A lysine projects from the helical surface of the target, the cell division coordinator CpoB of Enterobacteriaceae, into a cluster of aromatic, hydroxyl and acidic side chains on the starting nanobody.

Target sequence: MDSLRGQIQENQYQLNQIVERQKQILLQIDSLSSGGAAAQSTSGDQSGAAASTTPTADAGTANAGAPVKSGDANTDYNAAIALVQDKSRQDDAMVAFQNFIKNYPDSTYLPNANYWLGQLNYNKGKKDDAAYYFASVVKNYPKSPKAADAMFKVGVIMQDKGDTAKAKAVYQQVISKYPGTDGAKQAQKRLNAM

Starting binder: EVQLVESGGGVVQPGGSLRLSCAASGFTILNYDMSWVRQAPGKGPEWVSSINRGVDFTLYADSVKGRFTISRDNSKNTLYLQMNSLRPEDTALYYCARDKPGTSPRGYDVSSQGTLVTVSS

A model of the two together, with the target as the first chain:
Amino acid sequence: MDSLRGQIQENQYQLNQIVERQKQILLQIDSLSSGGAAAQSTSGDQSGAAASTTPTADAGTANAGAPVKSGDANTDYNAAIALVQDKSRQDDAMVAFQNFIKNYPDSTYLPNANYWLGQLNYNKGKKDDAAYYFASVVKNYPKSPKAADAMFKVGVIMQDKGDTAKAKAVYQQVISKYPGTDGAKQAQKRLNAM
Amino acid sequence: EVQLVESGGGVVQPGGSLRLSCAASGFTILNYDMSWVRQAPGKGPEWVSSINRGVDFTLYADSVKGRFTISRDNSKNTLYLQMNSLRPEDTALYYCARDKPGTSPRGYDVSSQGTLVTVSS
């Protein structure tokens, strides 16, 4: 029994290392081929929120400013999302969302801003920072539409680090707390493969 | 120097309660993921519970969920494990640990020596 369980855990660890290496390779390829473009940050297959729906080049250019407080949460949130879509501006996007959280502590966009900080850090390989921001969505905004996916991402990070026991506990919590969500379906799929 | 010192172990009857404490020195526990781990006689280490750095997001092994509560007091730099409804199978050496930061394989880079919890009638 223990040797079979040990082999299953080792295989899952190796799978996670392969996924992490693929993400690193994709980021390196984007960095080398662009001459200026940032690494691709959307490999996590996010919900396709507003960040993926900016169709015009003008929107990217017009909204590419540094983290500027306009006094309007909608305007500043959309500016930060535009930076996410620009592969060369991912660090600016992080700063923009950090400033957004500071400047608009009562905004309905706060769960989304924390979620994007989690995703941006995850894409840069900063797993501990990513887990912090995803856990912040779950703890501080548990009723947000982002909460189930954020908790699932915490589980993915634990699994990527080889912490199978914690990853399993997180996936089980997603299923029990957010039944019927896409995050719960993904968490169940991960548990079945463990 | 970085150090974790635990206390609060002892002998208790089934259904009883104990509270373990883990005082940290040389670092701030709020800045790290922290864990409780136990090792029953003749068995390997078993992860029990964790709390996230900077955020009170808590996790529990299935065997203790609903009975144990992890918490921390940042002003005392101390981690706690409240253990309720104790069972004989909870008998183990309990220690606290600081989760290793970064992308390395999982593990702990600081751990306490451990305190024995015995649950027997």

Every structure and outcome here is a computed prediction, and no binding has been measured. Numbering runs sequentially along each chain, without an antibody scheme.

That lysine, target Lys166, meets binder Ser35, Trp47, Ser50 and Asp99. Nearby on the target lie a nonpolar patch around Ala135 and a charged stretch from Lys126 to Asp129. Each candidate edits the parent, meaning the best binder so far.

## Candidate 1: position 106

With serine in place of Arg106, predicted binding is weaker than the parent's. The arginine packs against target Gly162 and Asp163 and hydrogen-bonds to the backbone at Lys161 and Gly162. The variant cannot be placed reliably, so which contacts survive is unknown.

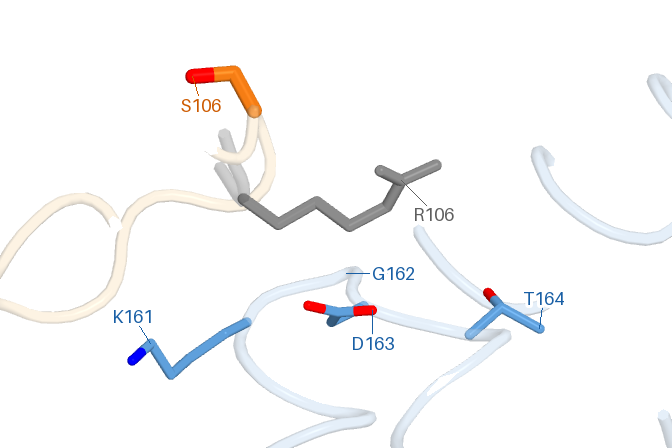
Serine in place of Arg106, overlaid on the parent's pose by target Lys161 to Thr164, with the old side chain gray, the new orange and the target blue. Only one of the repeated predictions is pictured each time, with dashes for its possible hydrogen bonds; the description keeps to bonds found in a majority of the models.

## Candidate 2: positions 50, 57, 59

The bottom line on threonine in place of Ser50, tyrosine in place of Phe57 and phenylalanine in place of Leu59 is much poorer predicted binding. In the parent, Ser50 hydrogen-bonds to target Lys166, Phe57 covers target Ala135, Val138 and Met151, and Leu59 meets target Val170. Larger replacements may crowd this surface, but no dependable pose shows it.

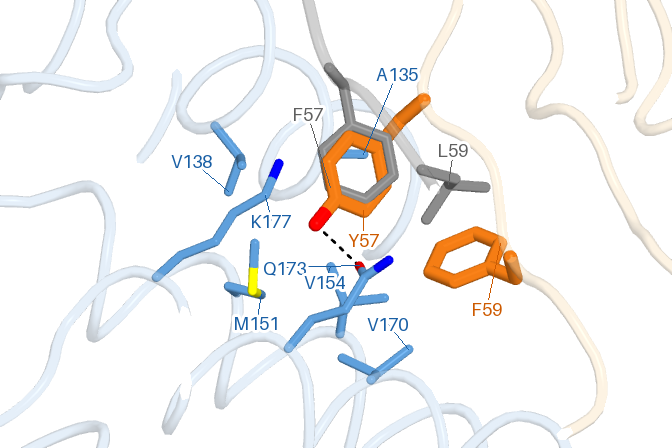
Tyrosine in place of Phe57 and phenylalanine in place of Leu59, near target Val138, Met151 and Val170.

## Candidate 3: position 103

The computed verdict on aspartate in place of Thr103 is improved binding. Threonine simply rests on target Lys127. Aspartate also reaches Lys126 and hydrogen-bonds to the backbone of Lys127 and Asp128. A carboxylate accepts such bonds well, which probably outweighs repulsion from Asp128. This candidate becomes the parent.

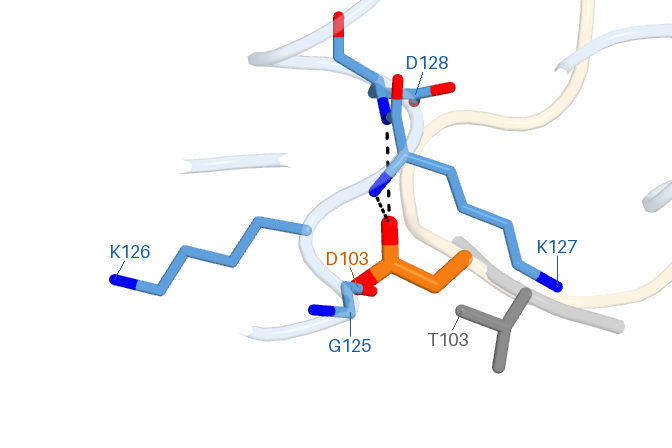
Aspartate in place of Thr103, beside target Gly125 to Asp128.

## Candidate 4: positions 50, 57, 103

Glycine in place of Ser50, methionine in place of Phe57 and isoleucine in place of Asp103 put predicted binding far below the parent's. Gone are the hydroxyl at target Lys166, the ring on the nonpolar patch and the backbone-binding carboxylate. No trustworthy pose emerges, and the effects cannot be separated.

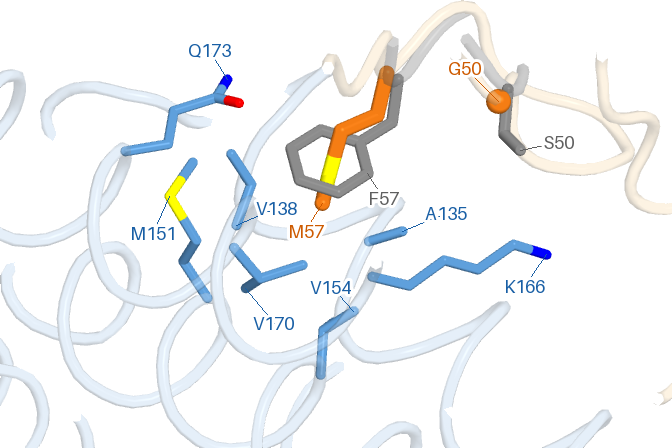
Methionine in place of Phe57 and glycine in place of Ser50, near target Val138, Met151 and Lys166.

## Candidate 5: position 52

Set against the parent, the variant with phenylalanine in place of Asn52 is predicted to bind far more tightly. Asparagine only grazes the target, whereas the ring packs against its Ala131, Ala135 and Val154. Burying these small nonpolar groups apparently outweighs the loss of hydrogen bonds from binder Ser35 and Ser50 to target Lys166. The edit is carried forward.

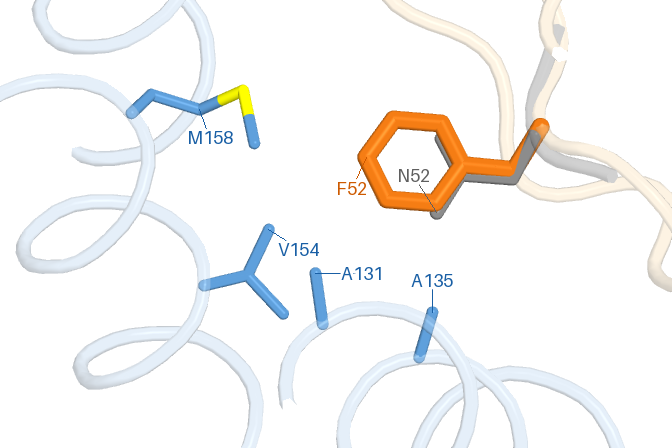
Phenylalanine in place of Asn52, among target Ala131, Ala135, Val154 and Met158.

## Candidate 6: position 59

With phenylalanine in place of Leu59, modelled binding is on par with the parent's. Both side chains touch target Lys166 and Val170, and only leucine reaches Ala169. Extra bulk seems to add nothing, and leucine stays.

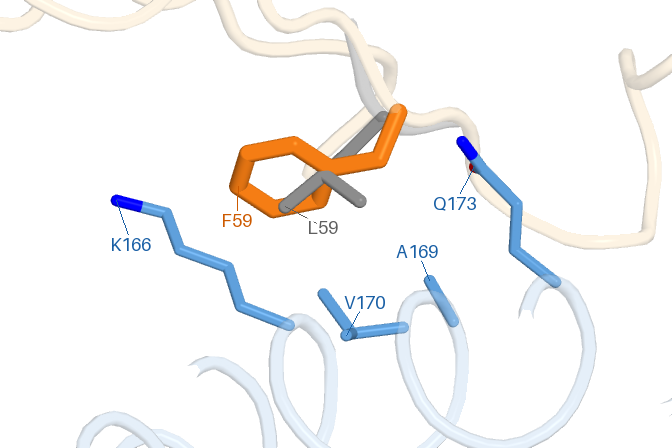
Phenylalanine in place of Leu59, by target Lys166, Ala169 and Val170.

## Candidate 7: positions 33, 104, 106

The upshot of asparagine in place of Asp33, glycine in place of Ser104 and serine in place of Arg106 is better predicted binding. Position 33 has no lasting target contact, and 104 only brushes target Lys161, before and after. Ser106 keeps the backbone bond to target Lys161 and the packing on Asp163, but loses Gly162. These contacts do not explain the gain, and Ser106 alone fares worse in the starting design. All three edits pass into the parent.

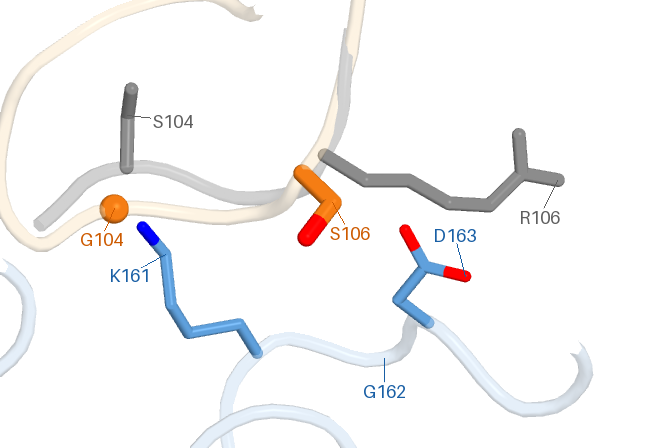
Serine in place of Arg106 and glycine in place of Ser104, beside target Lys161 to Asp163.

## Candidate 8: positions 55, 103, 106

For isoleucine in place of Val55, threonine in place of Asp103 and arginine in place of Ser106, the predicted verdict is worsened binding. Ile55 trades target Lys139 for Ala135, and Arg106 repeats serine's contacts. Thr103 loses the hydrogen bonds to the target backbone, a plausible cause that is not isolated here.

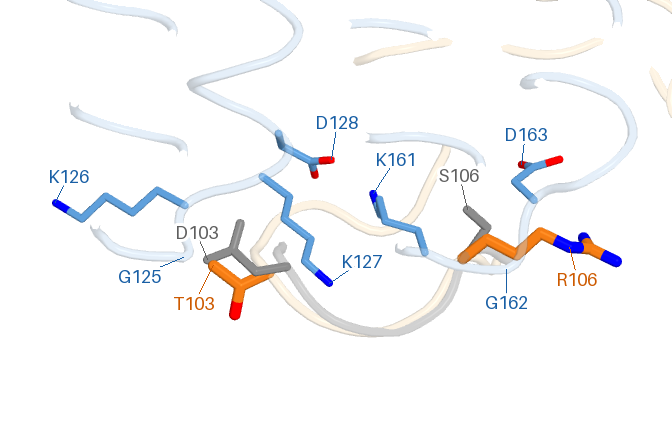
Threonine in place of Asp103 and arginine in place of Ser106, near target Lys127, Asp128 and Lys161.

## Candidate 9: position 55

Leucine in place of Val55 leaves computed binding level with the parent's. It keeps target Tyr132 and Lys139 and adds Ala135 and Ser136, so wider contact need not bring a benefit. Valine remains.

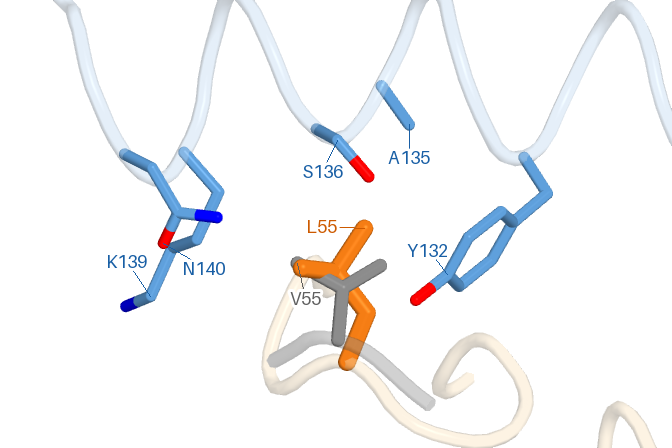
Leucine in place of Val55, against target Tyr132, Ala135, Ser136 and Lys139.

## Candidate 10: position 103

Compared with the parent, the variant with tyrosine in place of Asp103 is expected to bind more weakly. The ring lies on target Gly125 and Lys126, the bonds to the backbone of Lys127 and Asp128 disappear, and the pose shifts. Packing seems a poor substitute for those bonds.

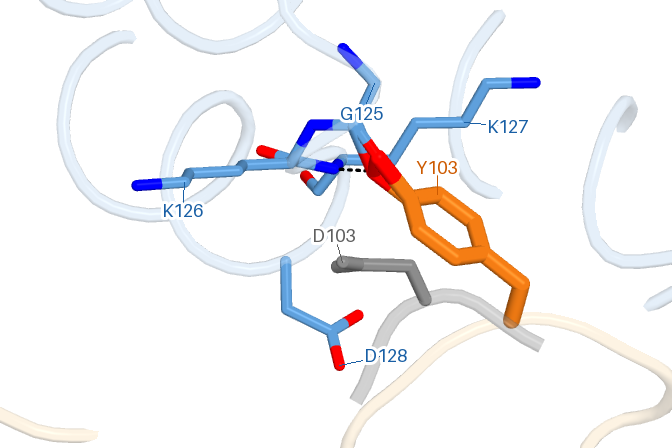
Tyrosine in place of Asp103, beside target Gly125 to Asp128.

## Candidate 11: positions 55, 102, 103

With threonine in place of Val55, alanine in place of Gly102 and glutamate in place of Asp103, predicted binding is far weaker than the parent's. Glutamate keeps aspartate's hydrogen bonds but sits near the like charge of target Asp128. Thr55 loses target Lys139, while Ala102 and Ser106 lose their backbone bonds to target Lys161. Added bulk may unseat the binder loop, though no single edit can be blamed.

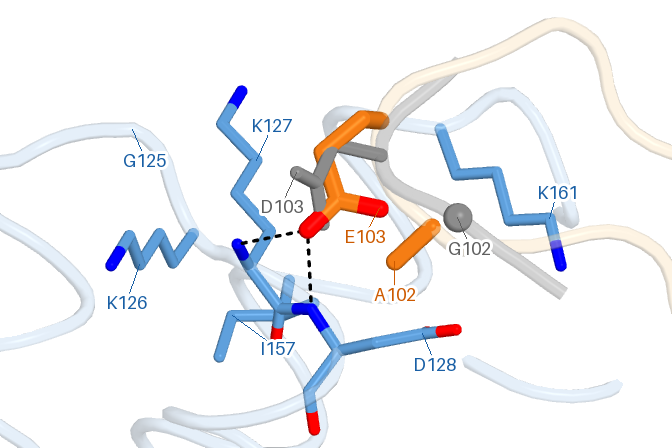
Glutamate in place of Asp103 and alanine in place of Gly102, near target Lys127, Asp128 and Lys161.

## Candidate 12: position 101

The bottom line on lysine in place of Pro101 is essentially unchanged predicted binding. Either residue only skims target Asp128, so the added charge finds no salt bridge. Proline stays.

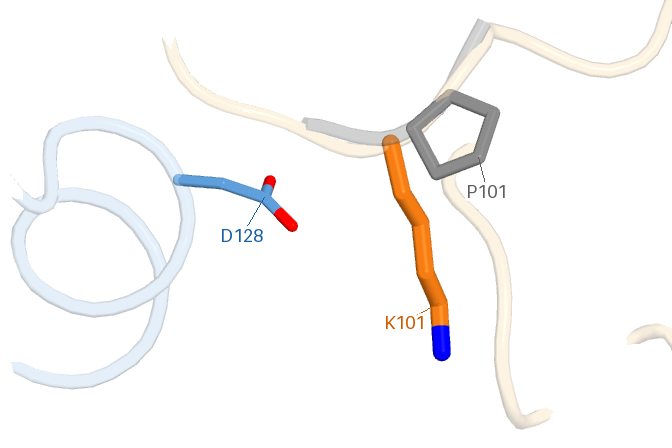
Lysine in place of Pro101, near target Asp128.

## Candidate 13: positions 50, 99, 101

For aspartate in place of Ser50, alanine in place of Asp99 and arginine in place of Pro101, the computed verdict is steady binding. Asp50 takes over from Asp99 in the salt bridge to target Lys166. Arg101 pairs with target Asp128, which loses its bond to binder Gly102. Gains and losses may cancel, and the parent stands.

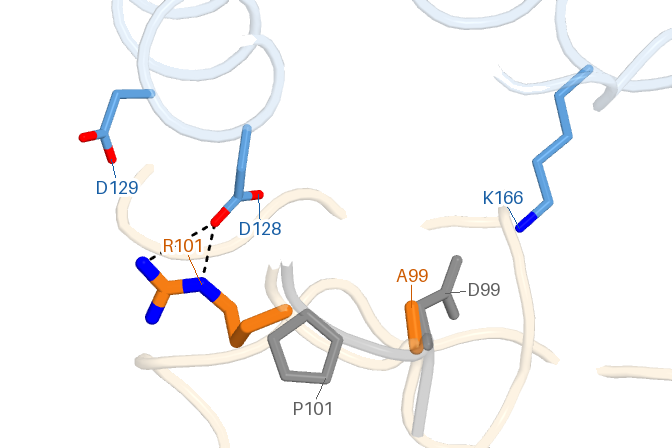
Arginine in place of Pro101 and alanine in place of Asp99, with target Asp128, Asp129 and Lys166.

## Candidate 14: position 54

Phenylalanine in place of Gly54 ranks alongside the parent in predicted binding. Glycine hardly reaches target Tyr132, whereas the ring packs on it and on target Lys23 and Leu26. Binder Arg53 loses its own contact with Tyr132, perhaps offsetting this. Glycine is retained.

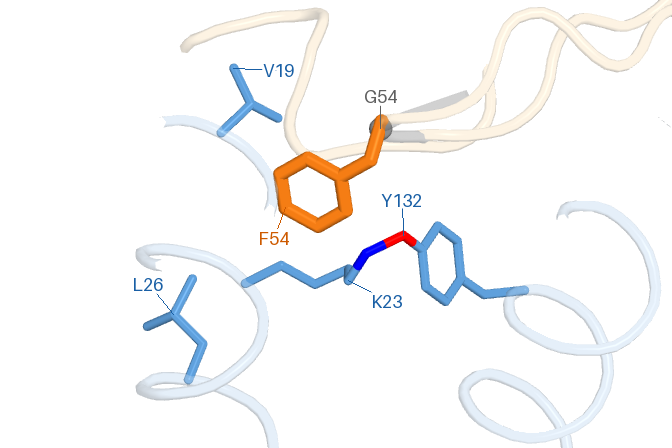
Phenylalanine in place of Gly54, with the parent overlaid on the new pose, near target Lys23, Leu26 and Tyr132.

## Candidate 15: position 50

The variant with asparagine in place of Ser50 and the parent are predicted to bind about equally. Asparagine packs against target Lys166, which serine now scarcely meets, but the closer fit appears to matter little. Serine stays.

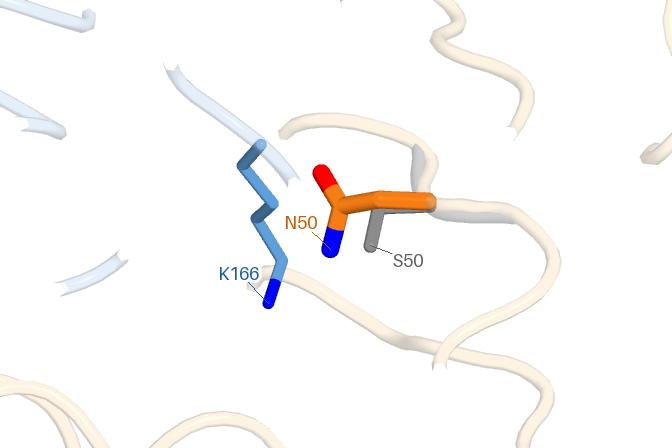
Asparagine in place of Ser50, beside target Lys166.

## Candidate 16: positions 59, 102, 103

With phenylalanine in place of Leu59, arginine in place of Gly102 and tyrosine in place of Asp103, modelled binding is weaker than the parent's. Phe59 adds contact with target Met158 and Lys166, but the binder loop loses its hydrogen bonds to target Lys127, Asp128 and Lys161. The loop edits are the likelier cause, since Phe59 alone is neutral in an earlier parent and Tyr103 alone is unfavorable.

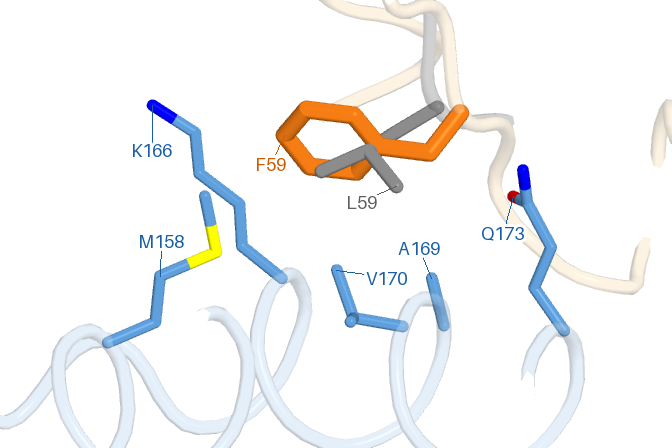
Phenylalanine in place of Leu59, among target Met158, Lys166 and Val170.

## Candidate 17: positions 52, 103, 106

The net result of leucine in place of Phe52, proline in place of Asp103 and leucine in place of Ser106 is poorer predicted binding. Leu52 touches target Met158 instead of Ala131, Ala135 and Val154. Pro103 and Leu106 make no lasting contact, and binder Gly102 loses its backbone bonds. Either region could account for the decline.

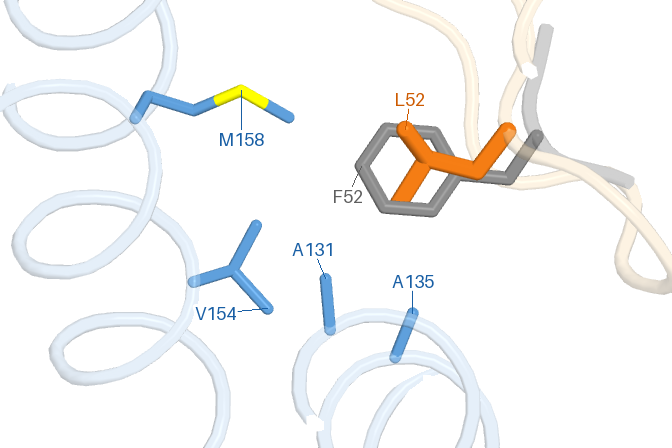
Leucine in place of Phe52, among target Ala131, Ala135, Val154 and Met158.

## What the predictions favor

Candidate 7 is the best design overall, with predicted binding far better than the start's. It carries Asn33, Phe52, Asp103, Gly104 and Ser106.

Final binder: EVQLVESGGGVVQPGGSLRLSCAASGFTILNYNMSWVRQAPGKGPEWVSSIFRGVDFTLYADSVKGRFTISRDNSKNTLYLQMNSLRPEDTALYYCARDKPGDGPSGYDVSSQGTLVTVSS

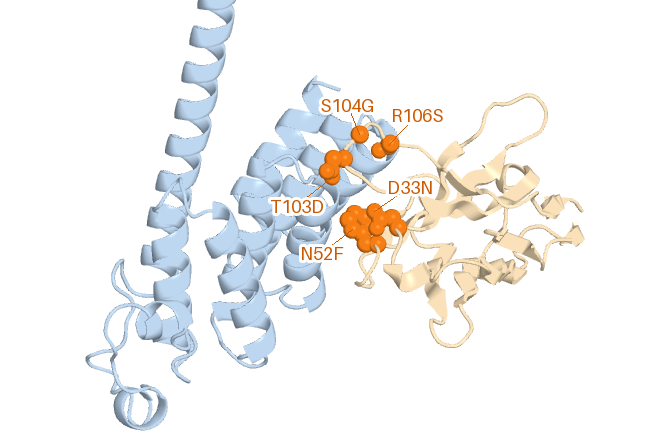
The final complex, with the target pale blue, the binder pale orange and side chains that differ from the start as orange spheres.

The predictions favor a binder that covers CpoB's nonpolar patch and hydrogen-bonds to the backbone beside it. The clearest preferences are a phenyl ring at binder position 52, over target Ala131, Ala135 and Val154, and a short carboxylate at 103, facing the backbone of target Lys127 and Asp128. Binder Phe57 extends the nonpolar cover, and Gly102 and Ser106 supply backbone bonds, though their separate contributions are unresolved.

Target Lys166 rests against binder Trp47 and pairs with an aspartate, which can sit at 99 or, with accompanying edits, at 50. Binder positions 55 and 59 accept somewhat larger nonpolar side chains without predicted gain, and 54 and 101 also tolerate change. The changes to avoid are replacing Asp103 and, on the less direct evidence of combined edits, enlarging Gly102 or altering the rings at 52 and 57.